# Variants of a minibinder against a DUF1579 domain-containing protein

The target was a DUF1579 domain-containing protein.

Target sequence: MTGRLILSFALIFSFGGLNAQSGAACKCCEAAFRQFDFWVGDWETTANGQLAGTNHIVVMQDSCVIQENWISAGGQYTGTSYNFYDPQEKKWHQTWVDNQGGSLLLTGGLENGSMVMYSGEMTNQAGKPYTNRITWTPNPDGTVRQLWEASTDGGATWKPLFDGLYTRKMSNK

Starting binder sequence: MKDNLEGWTEEQVLSYAATNFSASEMELLVGYVLDDDMEALKELLRKFEEKSRDGGYDKELFDAIAREIKKIIERKEQ

Predicted complex (target, then binder):
């Protein structure tokens, strides 16, 4: 933001009744908390060019939380996540829960301009360990790639499970 | 919509289908993709056929996905 935009914010924040969002301290407005803002919005997600679902992603809790709301194209599968930065750990977290009683807990942070999060080691029904890695990459054209990969060899190799592209929704689209 | 899957690779088909998978269904996909677990892939097909029979918003899409998974299984078992 330029210095002139700072003046615009000051003009917006005319509050005697303390209902204002004046330049008062915002605990989650520091840069680290804003690292995942590129994912905020109303999205259509495609896989190989075909609509896979929609995602309504909003900022809440005075900017401390980014909430995701996914609806699959088939309409039967849905889920929600909460995404937040823990300043003591200096790490991002996601807690995903779905409409089938499932959940996924992720931890990570920015790596080379992408948000990269890991599930940690999980165990399948056969007792075999695996790890998930999900990478969100903002593109210059305003789209976001979400790549979900898994590894059974401790992260030495990764194979894709889902590769989706987020494009911002248009009114009446 | 069902016709948009023609000519897709196995990875593209499964990536698209995964948008309808619960966490436990993703575990089955992990088993197939990383360990060649054909029984996991067949279980995914059965679950997706069930989604198609239950109807909902897009039975034709679910039918198209099931058809492509069947092709994957047939190729792998030849």
């Amino acid at each position: 933001m330029t210095g002139r935009l700072i003046l615009s914010f000051a003009l917006i924040f005319s509050f005697g009744g303390l209902n204002a969002q004046s330049g008062a301290a915002c605990k989650c407005c520091e840069a680290a908390f804003r690292q995942f803002d590129f994912w905020v919005g109303d999205w259509e997600t495609t896989a190989n060019g075909q609509l896979a679902g929609t995602n309504h992603i909003v900022v809440m809790q005075d900017s401390c939380v980014i909430q995701e709301n996914w609806i699959s194209a088939g309409g039967q599968y849905t889920g929600t996540s909460y995404n937040f930065y823990d300043p003591q750990e200096k790490k991002w977290h996601q807690t995903w829960v779905d409409n089938q009683g499932g959940s996924l807990l992720l931890t990570g942070g920015l790596e080379n301009g992408s948000m990269v999060m890991y599930s940690g080691e999980m165990t399948n029904q056969a007792g075999k360990p695996y790890t998930n890695r999900i990478t969100w990459t903002p593109n210059p054209d305003g789209t976001v790639r979400q790549l979900w990969e898994a590894s059974t060899d401790g992260g030495a190799t990764w194979k894709p499970l889902f590769d989706g592209l987020y494009t911002r929704k248009m009114s009446n689209k | 919509m069902k016709d948009n899957l023609e000519g897709w690779t196995e990875e593209q088909v499964l990536s698209y289908a995964a948008t309808n998978f619960s966490a436990s269904e993703m575990e089955l996909l992990v088993g197939y993709v990383l360990d060649d677990d054909m029984e996991a892939l067949k279980e995914l097909l059965r679950k997706f056929e069930e989604k198609s029979r239950d109807g909902g918003y897009d039975k034709e899409l679910f039918d198209a996905i099931a058809r492509e998974i069947k092709k994957i299984i047939e190729r792998k078992e030849q």

All structures and outcomes here were predicted by computation, not measured in an experiment.

## 1. Trp8 to Thr

The binder's Trp8, in a loop, rested against the target's Asn48 and Gln50. The variant carrying Thr there was predicted to bind far worse than the starting design and was dropped. It could not be placed on the target with confidence, so its contacts were unknown. A small threonine probably could not replace the broad surface of the indole ring.

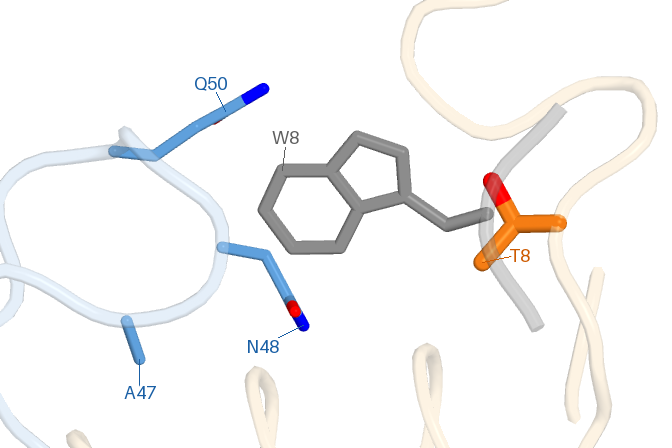
Trp8 to Thr, with the old side chain in gray, the new one in orange, and the target's Ala47, Asn48 and Gln50 in blue. Dashes in these pictures mark polar contacts in a single prediction; the text goes by what most predictions agree on, which may be fewer bonds.

## 2. Asn20 to Gln

Asn20, in the binder's first helix, hydrogen-bonded to the target's Ser72. With Gln in its place, predicted binding was far better, and this became the best design so far. Gln20 kept that bond and added bonds to the target backbone at Ala52 and Gly74, while the binder's Lys51 engaged the target's Gln76. The extra methylene likely brought the amide within reach of that backbone.

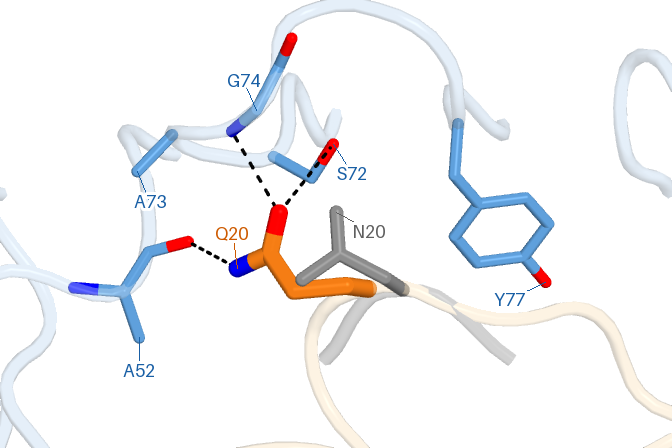
Asn20 to Gln, with the target's Ala52, Ser72, Ala73, Gly74 and Tyr77.

## 3. Gly31 to Tyr

Gly31, in the binder's second helix, only grazed the target's Asn124. Between the Tyr variant and the best design so far, the better predicted binder was the latter, so Gly stayed. Tyr31 did settle against Asn124, but the binder's Leu28 lost contact with the target's Gln125. The bulky ring may have disturbed the fit along this stretch.

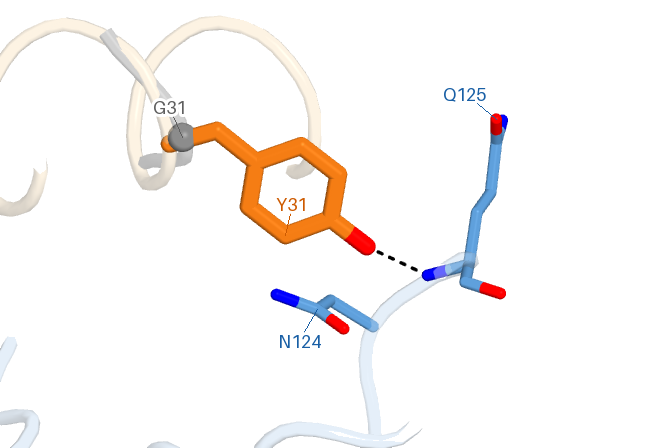
Gly31 to Tyr, with the target's Asn124 and Gln125.

## 4. Thr19 to Ala

The binder's Thr19, in the first helix, lay against the target's Ala52 and Phe162. The expected effect of trimming it to Ala was stronger binding, and the edit was carried forward. Ala19 retained only the Phe162 contact. Nearby, the binder's Gln20 traded its bond to the target's Ser72 for one to the backbone of Ala73, and the binder's Tyr16 bonded to the target's Gln50. A smaller, helix-favoring residue may have let the helix sit better.

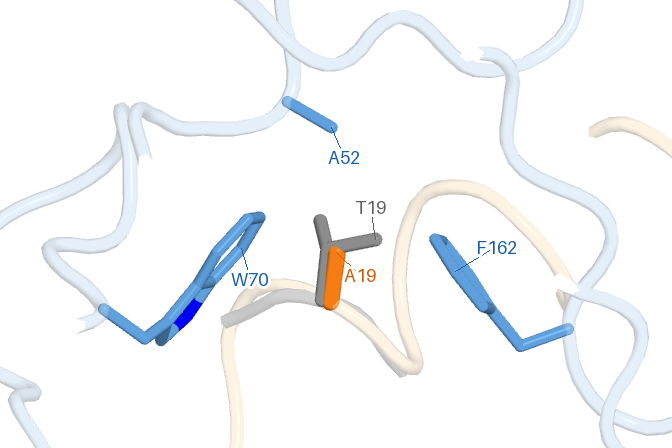
Thr19 to Ala, with the target's Ala52, Trp70 and Phe162.

## 5. Tyr16 to Asp and Gln20 to Ile

Both edits fell in the binder's first helix. Tyr16 covered the target's Ala47, Gln50, Leu51 and Ala52, bonding to Gln50 and the Leu51 backbone, while Gln20 bonded to the target backbone at Ala52, Ala73 and Gly74. The variant was predicted to fall far short of the best design so far and was discarded.

No reliable model of the complex emerged. Asp lacks an aromatic ring and the Ile side chain cannot hydrogen-bond, so either edit, or both, could have been responsible.

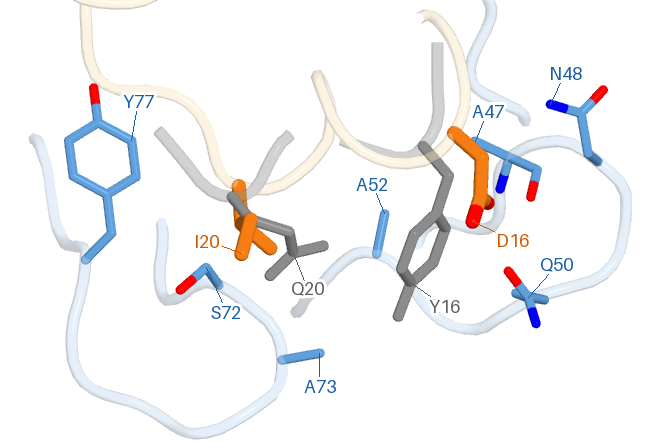
Tyr16 to Asp and Gln20 to Ile, with target residues including Ala47, Gln50, Ala52 and Ala73.

## 6. Leu34 to Ala

Leu34, in the binder's second helix, touched the target's Ala150, Ser151, Thr152 and Lys159. Under the edit to Ala, computed binding was essentially unaffected, and Leu stayed. Ala34 reached only Thr152, but the binder's Val30 picked up the target's Ala150, perhaps offsetting the loss.

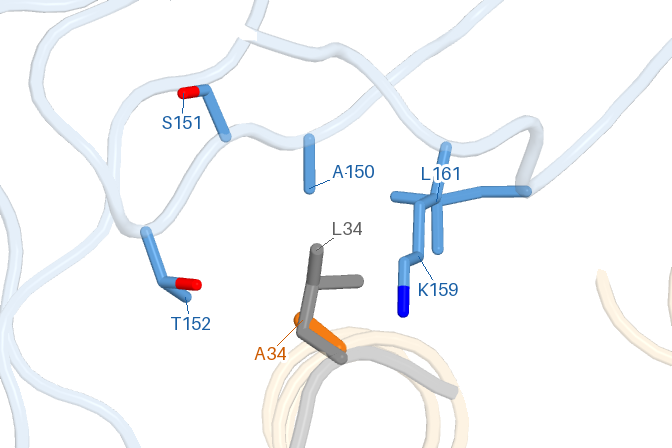
Leu34 to Ala, with the target's Ala150, Ser151, Thr152, Lys159 and Leu161.

## 7. Gln12 to Leu and Leu34 to Asn

The binder's Gln12, in the first helix, touched and hydrogen-bonded to the target's Asn48, while its Leu34 occupied the target patch around Thr152. Neither this variant nor the best design so far was clearly the better predicted binder, and neither edit was kept. Leu12 still touched Asn48 without the bond, and Asn34 kept most of the packing while bonding to the target's Ala150 backbone. Both positions seemed tolerant, although opposing effects could have cancelled.

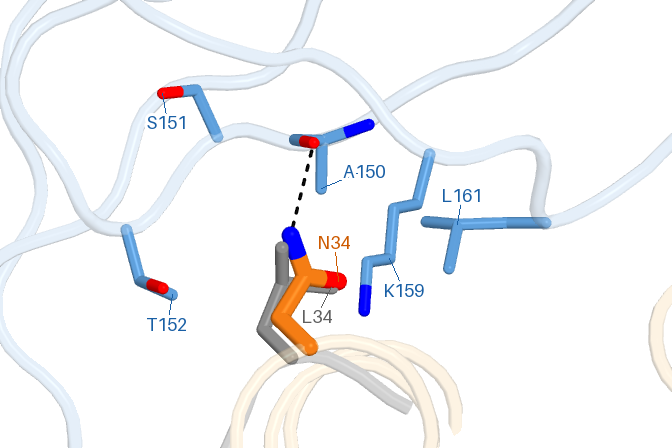
Leu34 to Asn, with the target's Ala150, Ser151, Thr152, Lys159 and Leu161.

## 8. Ser22 to Asn

Ser22, in the loop after the binder's first helix, contacted the target's Tyr77 and Gln100. The edit to Asn was expected to make binding neither stronger nor weaker and was not adopted. Asn22 had the same partners, suggesting that either small polar residue fitted. A new bond from the binder's Ala19 backbone to the target's Trp70 brought no evident benefit.

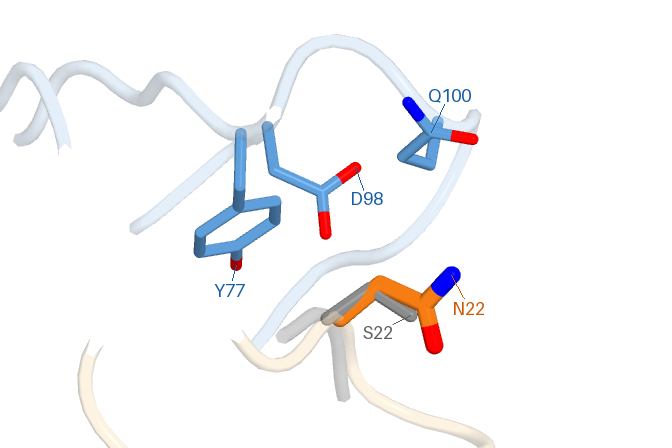
Ser22 to Asn, with the target's Tyr77, Asp98 and Gln100.

## 9. Tyr16 to Phe

This edit removed the hydroxyl from the binder's Tyr16, which bonded to the target's Gln50 and Leu51 backbone. The Phe variant roughly matched the best design so far in predicted binding, and Tyr remained. Phe16 lost those bonds but still covered the target's Ala47, Gln50 and Ala52, and the binder's Ala19 gained contacts. The ring therefore appeared to matter more than its hydroxyl.

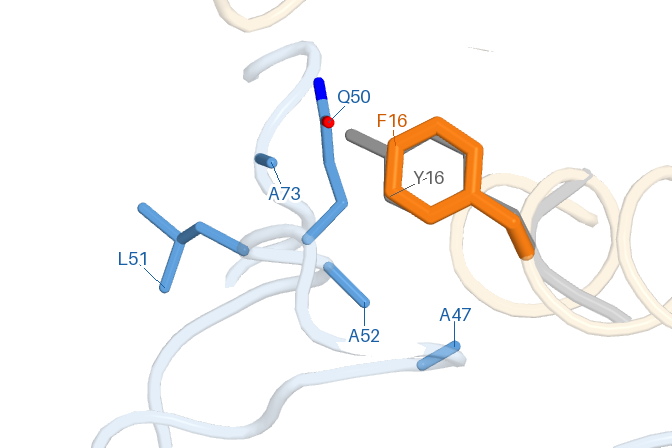
Tyr16 to Phe, with the target's Ala47, Gln50, Leu51, Ala52 and Ala73.

## 10. Gln12 to His

The binder's Gln12 leaned on the target's Asn48 and hydrogen-bonded to it. With His there, modelled binding was about the same, and the edit was set aside. His12 preserved both interactions, plausibly because an imidazole, like an amide, can donate and accept hydrogen bonds.

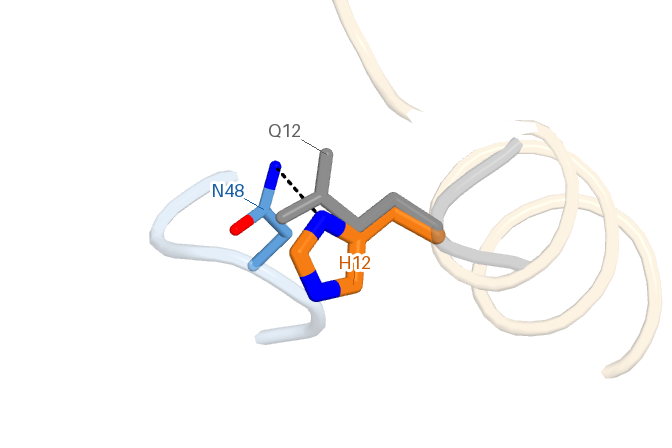
Gln12 to His, with the target's Asn48.

## 11. Asp3 to Val and Phe21 to Leu

Both positions lay in binder loops, where Asp3 brushed the target's Gln50 and Phe21 scarcely reached the target's Tyr77. Compared with the best design so far, the variant was the better predicted binder, and both edits were carried forward.

Val3 packed against Gln50, while Leu21 stayed marginal. The binder's Met1, Lys51 and Tyr57 also gained contacts with the target's Leu51, Gln76 and Gly75, respectively. An uncharged residue may have helped the binder's N-terminus lie against the target, but neither edit was tested alone.

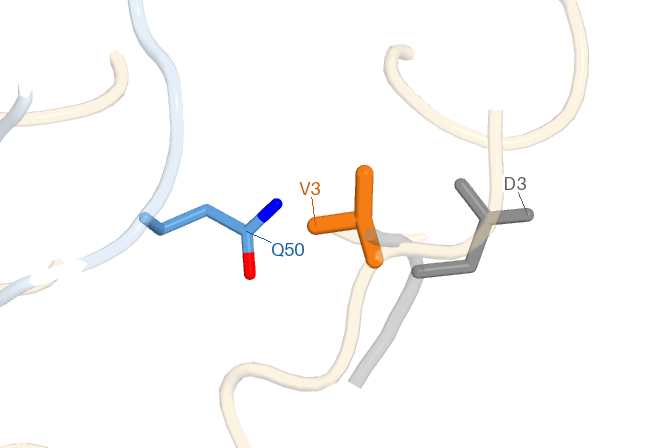
Asp3 to Val, with the target's Gln50.

## 12. Leu14 to Val

Leu14, in the binder's first helix, made only glancing contact with the target's Leu161. Shortening it to Val had little expected effect on binding, so Leu was retained. Val14 packed against Leu161 while the binder's Leu29 lost that contact, possibly an even exchange.

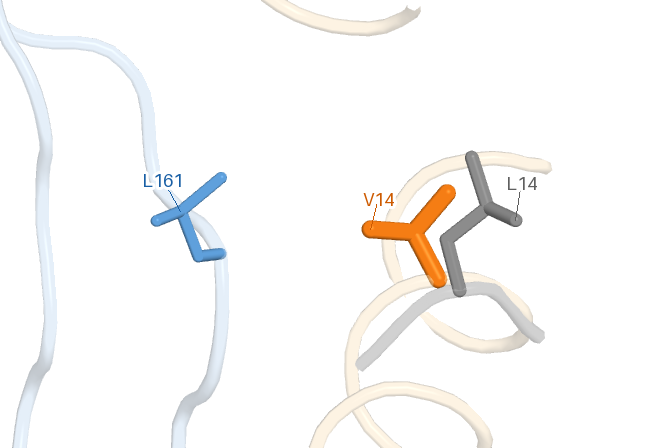
Leu14 to Val, with the target's Leu161.

## 13. Leu34 to Ala

This edit recurred in the binder now carrying Val3 and Leu21, where Leu34 still touched the target's Ala150, Ser151, Thr152 and Lys159. The variant was predicted to bind about as well as the best design so far and was not kept. Again Ala34 reached only Thr152 and the binder's Val30 gained the target's Ala150, supporting the inference that leucine's bulk was dispensable.

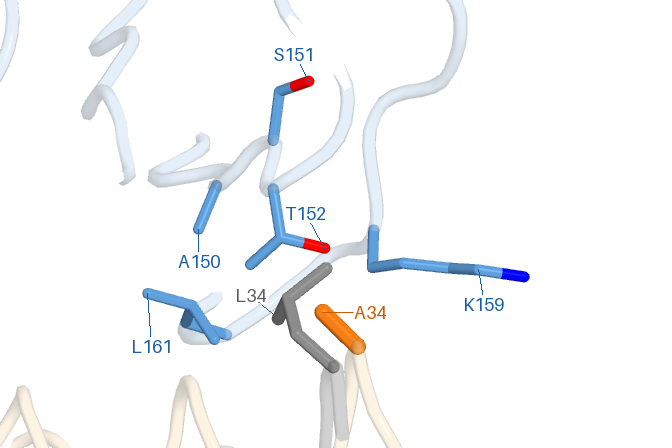
Leu34 to Ala, with the target's Ala150, Ser151, Thr152, Lys159 and Leu161.

## 14. Val33 to Phe

Val33, in the binder's second helix, sat against the target's Lys159 and Leu161. Under the edit to Phe, predicted binding hardly changed, and Val stayed. Phe33 touched only Lys159. The binder's Glu11 formed a salt bridge with that lysine, but its Ala23 lost a backbone bond to the target's Asp98, so gains and losses may have balanced.

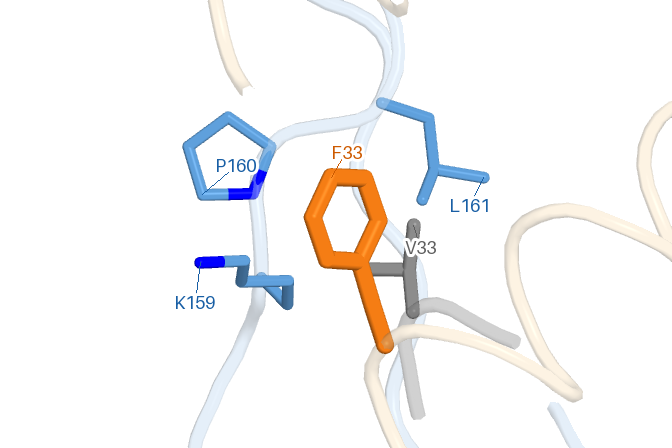
Val33 to Phe, with the target's Lys159, Pro160 and Leu161.

## 15. Leu28 to Phe

Leu28, in the binder's second helix, rested on the target's Gln125. Between the Phe variant and the best design so far, the prediction favored neither, and Leu remained. Phe28 met the same residue, apparently finding no use for its larger surface.

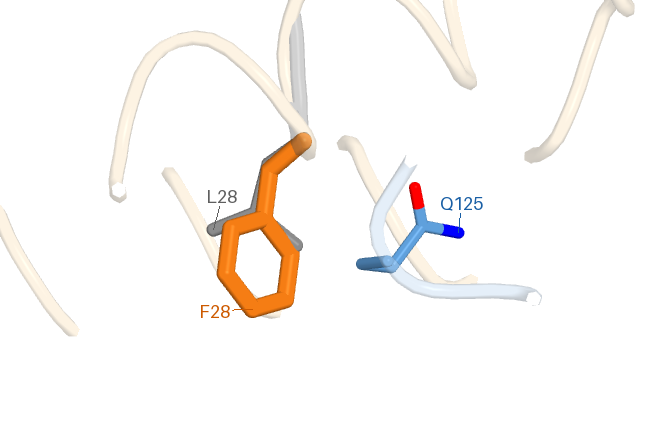
Leu28 to Phe, with the target's Gln125.

## 16. Leu28 to Gln

Here the binder's Leu28, still against the target's Gln125, became polar. The computed effect was neither stronger nor weaker binding, and the edit was not retained. Gln28 kept the contact and added a hydrogen bond to Gln125, which may merely have replaced bonds to water.

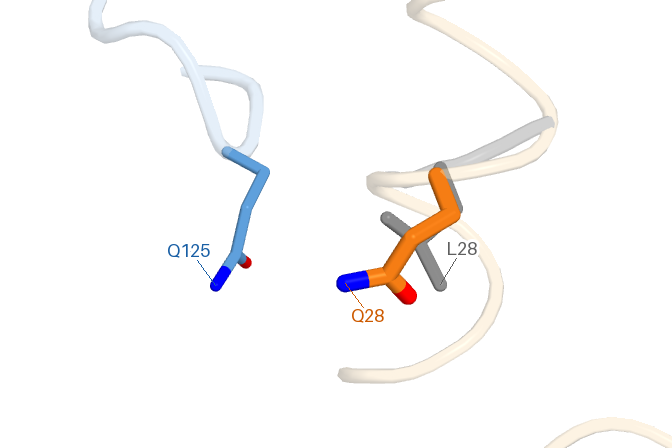
Leu28 to Gln, with the target's Gln125.

## 17. Ser22 to Asn and Val30 to Ala

The binder's Ser22 touched the target's Tyr77 and Gln100, and Val30, in the binder's second helix, touched the target's Tyr130 and Leu161. The variant roughly equalled the best design so far in modelled binding, and neither edit was adopted. Asn22 added a bond to Gln100, whereas Ala30 kept only Leu161. Since Asn22 alone had been neutral earlier, Ala30 was probably tolerated, though compensation remained possible.

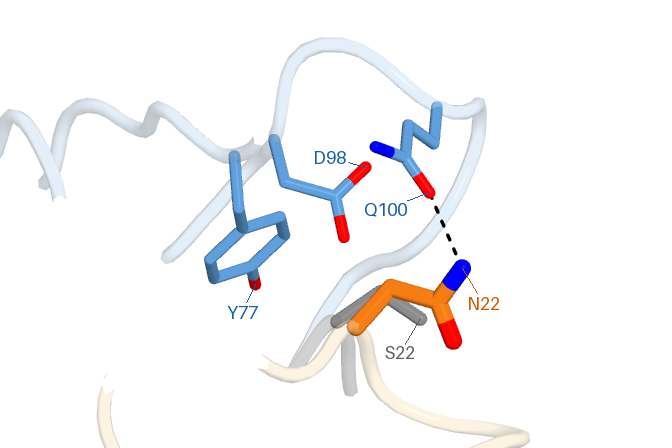
Ser22 to Asn, with the target's Tyr77, Asp98 and Gln100.

## 18. Asn4 to Ser

Asn4, in the binder's N-terminal loop, hardly reached the target's Gln50. With Ser there, predicted binding was essentially unchanged, and Asn stayed. Ser4 was equally peripheral, which likely explained the result.

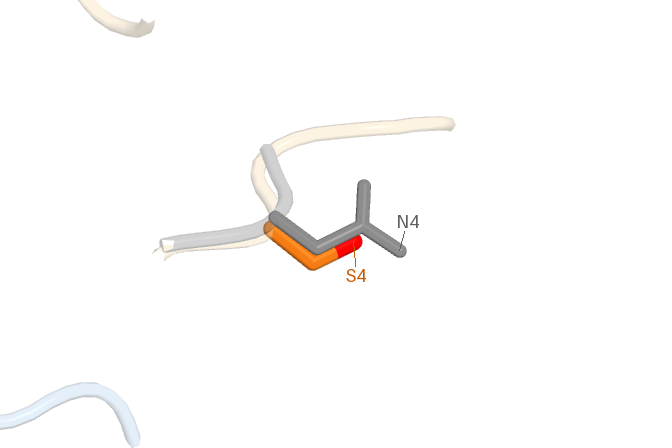
Asn4 to Ser, with no target residue near enough to be drawn.

## The final design and the target's preferences

The best design overall was variant 11, which combined Asp3 to Val, Thr19 to Ala, Asn20 to Gln and Phe21 to Leu. It was predicted to bind far better than the start, with a confidently modelled interface.

Final binder sequence: MKVNLEGWTEEQVLSYAAAQLSASEMELLVGYVLDDDMEALKELLRKFEEKSRDGGYDKELFDAIAREIKKIIERKEQ

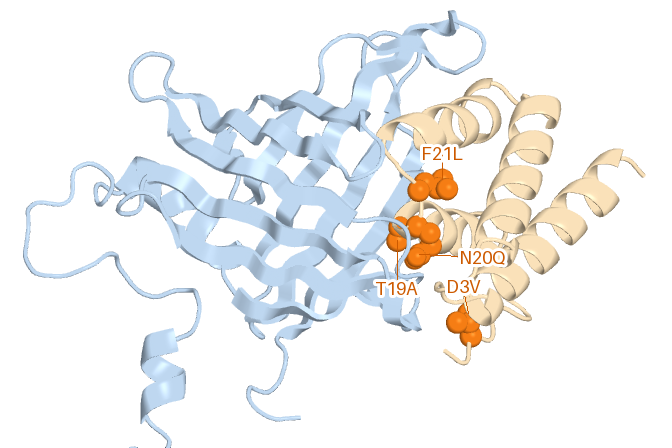
The final complex, with the target in pale blue, the binder in pale orange and the side chains that differ from the start as orange spheres.

The predictions favored a binder anchored by its first helix and the preceding loop. They preferred Trp at position 8, against the target's Asn48 and Gln50, a small Ala at 19, against the target's Phe162, and Gln at 20, reaching the target backbone at Ala52, Ala73 and Gly74. Either Tyr or Phe served at binder position 16, and the binder's Val3 and Leu21 were favored as a pair.

The binder's second helix covered the target's Tyr130, Trp148 and Leu161 with nonpolar side chains, yet the edits at binder positions 28, 30, 33 and 34 made little difference, even when they added hydrogen bonds. In the binder, the predictions argued against shrinking Trp8 to Thr, placing a bulky Tyr at 31, or removing the ring at 16 together with the amide at 20.